# Editing a nanobody against a T9SS sorting domain protein

The target is a T9SS type A sorting domain-containing protein from an Ignavibacteriales bacterium, and the sequence used here may be just one domain of it.

Target sequence: MFNSSTIIEYALLKEGVVTLNLYDITGRLVKQLVNEQKPMGRHKTTIESGNLASGVYIYSLRVDDININKKLVILK

Starting nanobody: DVQLVESGGGLVQPGGSLRLSCAASESISNIIRMAWYRQGPGEQRELVAVILTDGDTIYADSVKGRFTISRDNAKNMVYLLMSNLRPEDTAVYYCNRGPGGPWGQGTQVTVSS

Predicted structure:
């Protein structure tokens, strides 16, 4: 069971504008998941896999000057 | 425009090793992923390896366990260490930072049996 590939969790140490984007392995933007201000604390974003082919993706989380890019496997 | 310059190719016997280098004219530290592609004679360009900003990697099945992609953000360099080379690895190798390019001239790798 690999449902963790459909939920992205993150924590903010202070409020800030969050951008969370999903890309394919070629670097093409597939979907913008978050682009809004979020309060301090833990957050979850669910990726709806029904519109996505199975495969390896990259999610990109950006808050202030912090960039985190991680592999995400979608299994259907 | 960002330029990518590949180097390190050459002629090698089967089972040999080569290390390819990719020099970027601009910072790569904020680029979502860097990648190596290759194009064999009469073939379409195919993805070989991907490296993310945090060092996570993705490989084509045909090269897993033999090739290692790495990056040095301070030097704006991406590398491909190729081990246990086979004749079917013969191709022009290109590095890439995103869809649509840019693409450099590439570097030729020839594995002669």
């Amino acid at each position: 069971m690999f449902n963790s590939s459909t939920i992205i969790e993150y924590a903010l140490l202070k409020e800030g504008v969050v951008t969370l984007n999903l890309y394919d392995i070629t670097g093409r933007l597939v979907k913008q998941l978050v682009n809004e201000q979020k309060p301090m604390g833990r957050h979850k974003t669910t990726i709806e896999s029904g519109n996505l082919a199975s495969g390896v993706y990259i999610y990109s989380l950006r808050v202030d000057d912090i960039n985190i890019n991680k592999k995400l496997v979608i299994l259907k | 425009d960002v330029q990518l310059v590949e180097s390190g190719g050459g002629l090698v016997q089967p089972g040999g090793s080569l290390r390819l280098s990719c020099a970027a004219s601009e910072s790569i530290s904020n680029i979502i992923r860097m990648a190596w592609y290759r194009q064999g004679p009469g073939e379409q360009r195919e993805l070989v390896a991907v490296i993310l900003t945090d060092g996570d990697t993705i490989y084509a099945d045909s090269v897993k366990g033999r090739f290692t992609i790495s990056r040095d953000n301070a030097k704006n360099m991406v590398y491909l260490l190729m081990s246990n080379l086979r004749p079917e690895d013969t191709a022009v190798y290109y590095c890439n930072r995103g869809p649509g390019g840019p693409w450099g001239q590439g570097t030729q790798v020839t594995v002669s049996s």

The site on the target combines a loop, I25 through R28, with a strand surface made of Y23, V56, I58, S60, N67, N69, K70 and K71. Numbering runs sequentially along each chain rather than by an antibody scheme, and both chains have an I58. All structures and binding effects here are computed, not measured, and may be mistaken.

Each mutant is built on the baseline, the best design so far, and compared with it.

## The hydrophobic patch and the target loop

The first mutant, I32S/I58D, is predicted to diminish binding greatly. In the baseline, binder I32 in CDR1 rests against target Y23, and binder I58 in CDR2 lies on target V56 and K71. The mutant has no reliable pose. Polar replacements probably suit these nonpolar contacts poorly, though the two edits cannot be separated.

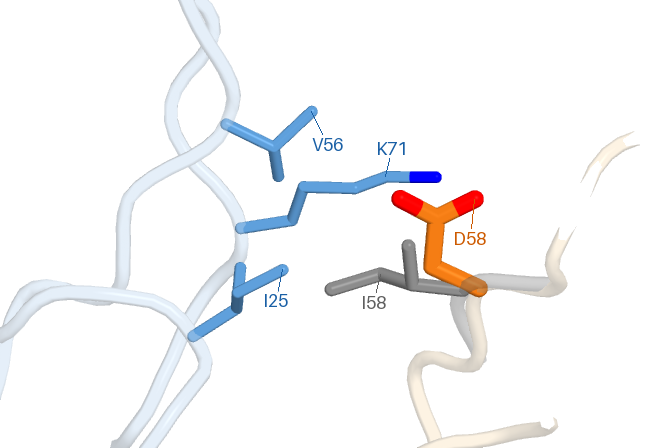
I58D overlaid on the baseline pose near target I25, V56 and K71, with the old side chain gray, the new one orange and target residues blue. In every panel, a dashed line is a polar contact in that particular model; some don't hold up in repeat predictions, and the text doesn't count them.

P99A, in CDR3, is predicted to diminish binding. The proline sits against target G27 and R28, whereas alanine trades those contacts for a main-chain hydrogen bond with target T26. The ring's packing, and perhaps its rigidity, seems worth more than that bond.

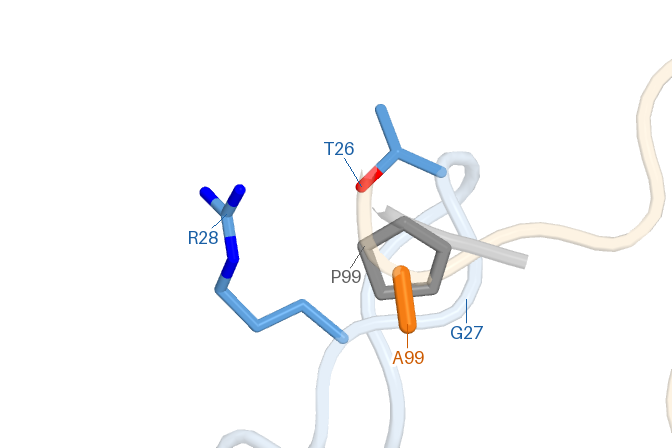
P99A beside target T26, G27 and R28.

With R33Y/L52V/P99H, predicted binding is sharply diminished. Binder R33, in CDR1, normally hydrogen-bonds to the backbone of target I25 and T26 while leaning on target T26 and I58. Binder L52, in CDR2, spans target I58, N69, K70 and K71. With P99 changed as well, both loop and strand contacts are disturbed, and the nanobody cannot be placed with confidence.

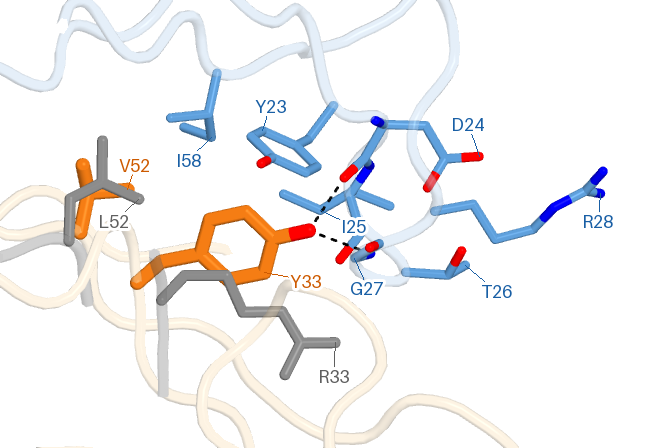
R33Y and L52V with target Y23 through R28 and I58.

R33M/P99H is also expected to diminish binding severely, even with L52 intact. Methionine keeps much of arginine's length but cannot donate hydrogen bonds to the target backbone. No dependable pose emerges, plausibly because two of the binder's holds on the loop change together.

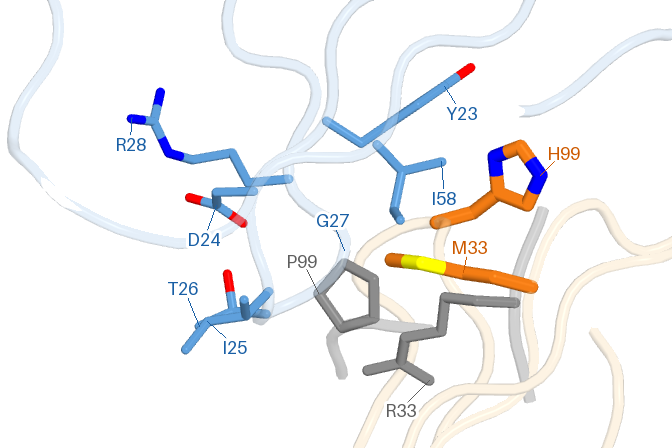
R33M and P99H with target Y23 through R28 and I58.

I32L is predicted to boost binding and becomes the baseline. Isoleucine reaches only target Y23; leucine keeps that contact and adds target I58 and N69. The two are isomers, so the gain probably comes from shape: branching farther from the backbone lets the side chain cover more of the strand surface.

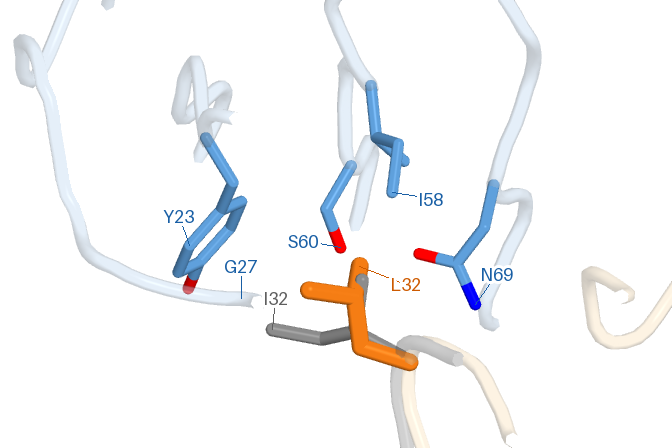
I32L among target Y23, G27, I58, S60 and N69.

Against this baseline, T53V/G98W strongly diminishes modelled binding. Binder T53 hydrogen-bonds to target N69, and binder G98 only grazes target T26. Valine removes the hydroxyl, and tryptophan may crowd the loop, but without a trustworthy mutant pose either could be responsible.

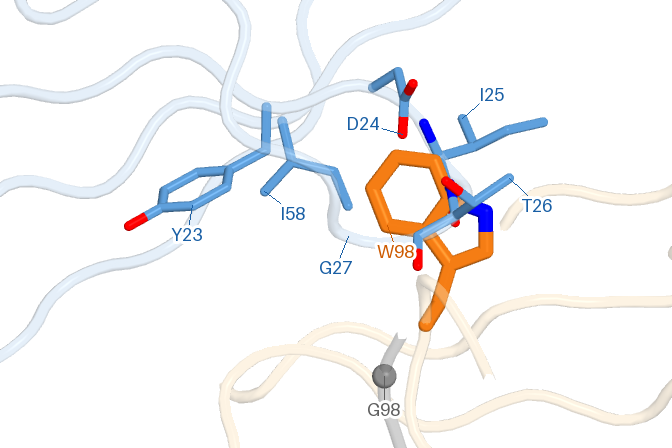
G98W overlaid on the baseline pose, with target Y23 through G27 and I58.

L32I/R33L/G98L is predicted to diminish binding by a wide margin and yields no settled pose. It undoes the leucine at 32, removes the arginine that bonds to the target loop, and adds bulk near target T26. Since the starting design docks with I32, the other two edits are the likelier causes.

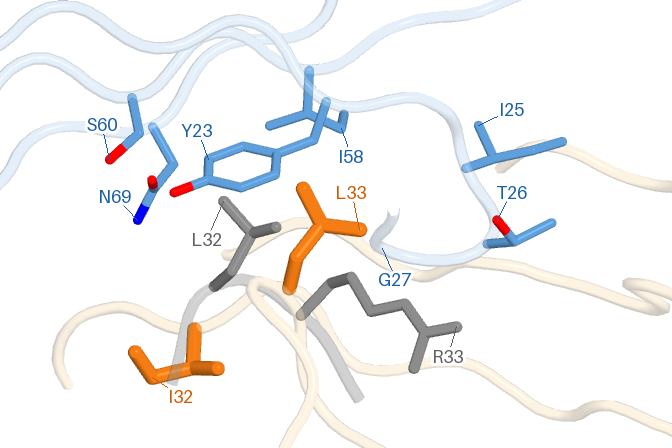
R33L and L32I with target Y23, I25, T26, I58 and N69.

## Around the target's basic side chains

R33N/D54G greatly diminishes computed binding, leaving the pose uncertain. In the baseline, binder D54 forms a salt bridge with target K70, which glycine cannot do. Asparagine at 33 can donate hydrogen bonds, but may be too short to reach the loop backbone as arginine does.

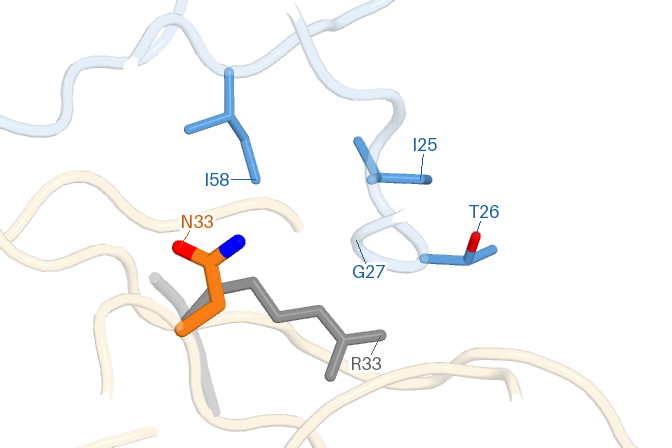
R33N overlaid on the baseline pose near target I25, T26, G27 and I58.

L52V/G100D is predicted to boost binding, and both edits are carried forward. Binder G100 has no steady contact, whereas D100 forms a salt bridge with target R28. The smaller V52 keeps target I58 and K70, gives up K71 and picks up N69.

Nearby, binder D54 now meets target N69, binder D56 hydrogen-bonds to the backbone of target K71, and binder P99 extends to target T26. The new charge pair is an attractive explanation, but the resettling of CDR2 could matter too.

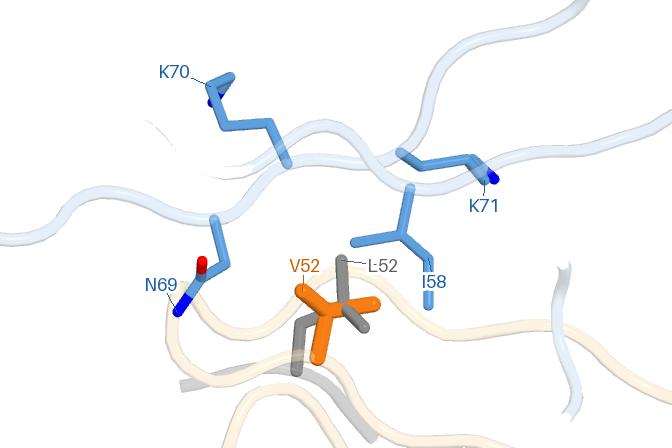
L52V against target I58, N69, K70 and K71.

D56E/T57K, in CDR2, is expected to diminish binding. E56 reproduces the aspartate's packing and hydrogen bond with target K71. Binder T57, however, bonds to K71 through its own backbone, and K57 merely brushes that residue. The lost bond, or a positive charge brought near the target's lysines, may explain the decline.

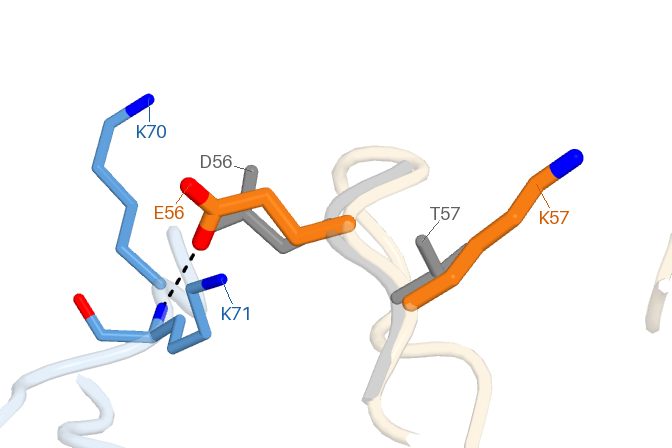
D56E and T57K beside target K70 and K71.

## The center of the site, around target I58

For L32E/R33D/I58N, the prediction is heavily diminished binding, with no credible pose. Binder L32 and R33 both lie on target I58, and binder I58 covers target V56 and K71. Burying two carboxylates and an amide on this largely nonpolar surface is probably costly, and aspartate cannot replace arginine as a hydrogen-bond donor.

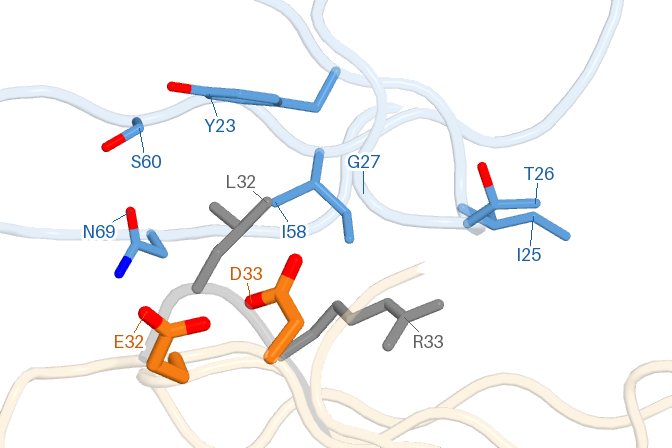
R33D and L32E overlaid on the baseline pose, with target Y23, I25, T26, I58 and N69.

L32D/R33Y likewise diminishes predicted binding drastically. A short, charged side chain replaces the leucine over target Y23, I58 and N69, and a rigid ring replaces the arginine that reaches the loop. Both are plausible liabilities, though the mutant's placement is too uncertain to say more.

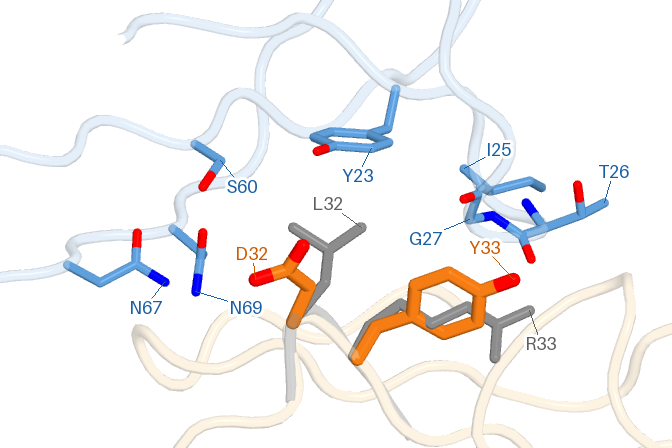
R33Y and L32D overlaid on the baseline pose, with target Y23, I25, T26, S60 and N69.

V50H/T53V/D100T is predicted to diminish binding steeply, again without a reliable pose. Binder V50 lightly touches target I25 and I58, where a larger, more polar histidine may fit badly. The other edits remove the hydroxyl near target N69 and the charge paired with target R28, so no single cause stands out.

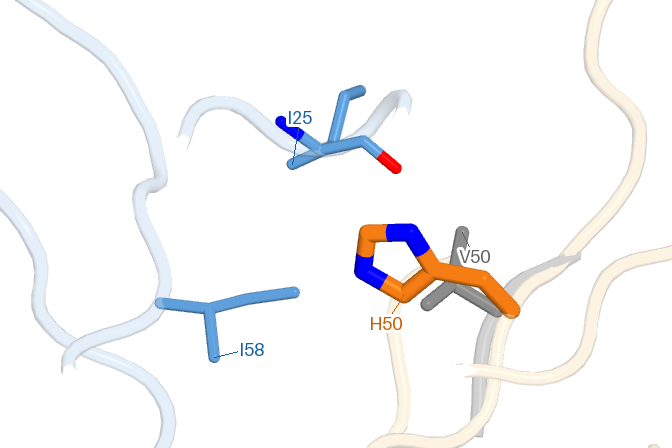
V50H overlaid on the baseline pose beside target I25 and I58.

## The strand around target N69

I31A/T53S/D56S boosts modelled binding, and all three edits enter the baseline. Binder A31 just reaches target N69, where I31 has no lasting contact. S53 retains the hydrogen bond to N69 without threonine's packing, and S56 stays against target K71 but loses the bond to its backbone. All three side chains are smaller, but the contacts do not explain the gain.

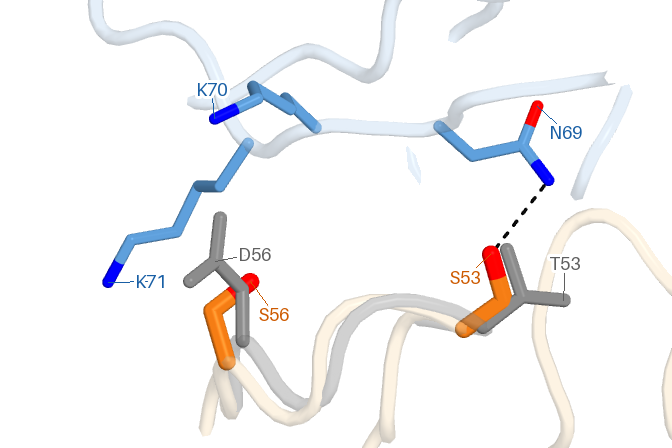
D56S and T53S along target N69, K70 and K71.

S53Q is predicted to leave binding essentially unchanged, so serine stays. Glutamine keeps the hydrogen bond to target N69, packs against it, and adds bonds to the backbone of target N67 and N69. Binder A31 and D54 also gain backbone hydrogen bonds to N69, although D54 stops packing there. The cost of desolvating and ordering a longer polar side chain may cancel these additions.

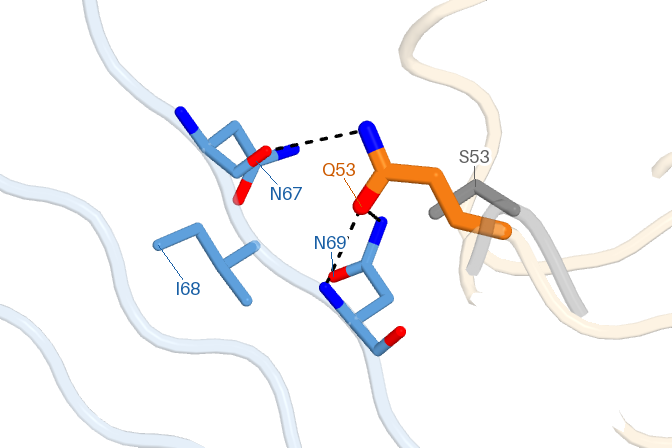
S53Q beside target N67, I68 and N69.

S53V/P99E is expected to diminish binding greatly, and no convincing pose is found. Valine cannot make serine's hydrogen bond to target N69. Glutamate might seem a partner for target R28, but binder D100 already fills that role, and the edit sacrifices the proline lying across target T26, G27 and R28.

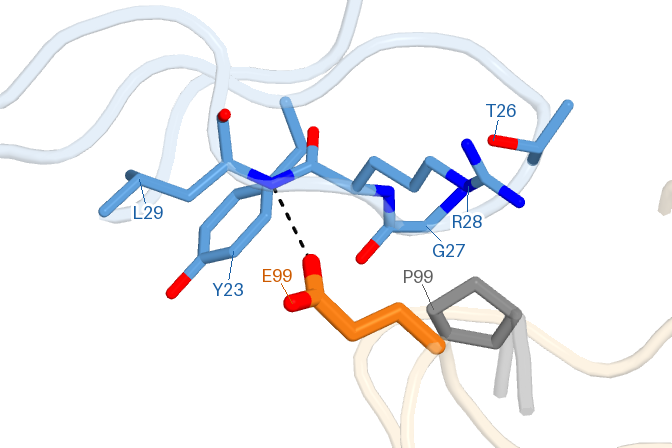
P99E with target Y23, T26, G27, R28 and L29.

## The interface as a whole

The best design carries I31A/I32L/L52V/T53S/D56S/G100D. Together these edits are predicted to boost binding greatly over the start, and the modelled interface is confident.

Final nanobody: DVQLVESGGGLVQPGGSLRLSCAASESISNALRMAWYRQGPGEQRELVAVIVSDGSTIYADSVKGRFTISRDNAKNMVYLLMSNLRPEDTAVYYCNRGPDGPWGQGTQVTVSS

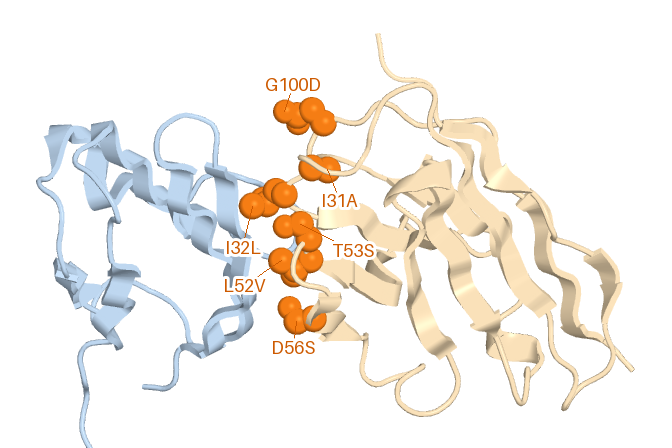
The final complex, with the target pale blue, the binder pale orange and side chains that differ from the start as orange spheres.

At the target loop, the predictions favor binder R33 bonding to the backbone, P99 lying across it, framework L47 against target I25, and an aspartate at 100 facing target R28. Every mutant lacking R33 fares far worse, although none changes it alone, and D100 arrives only alongside V52.

On the strands, they favor aliphatic binder side chains: leucine over isoleucine at 32, valine at 52 in combination with D100, and isoleucine at 58. Position 53 suits a hydrogen-bonding partner for target N69, with serine and glutamine about equal. Binder D54, S56 and T57 line target N69 through K71, although D54 ends up packing there without its earlier salt bridge.

The predictions argue against replacing R33 or P99. On the weaker evidence of combined edits, they also disfavor polar residues at binder 32 and 58, histidine at 50, valine at 53, lysine at 57 and bulk at 98.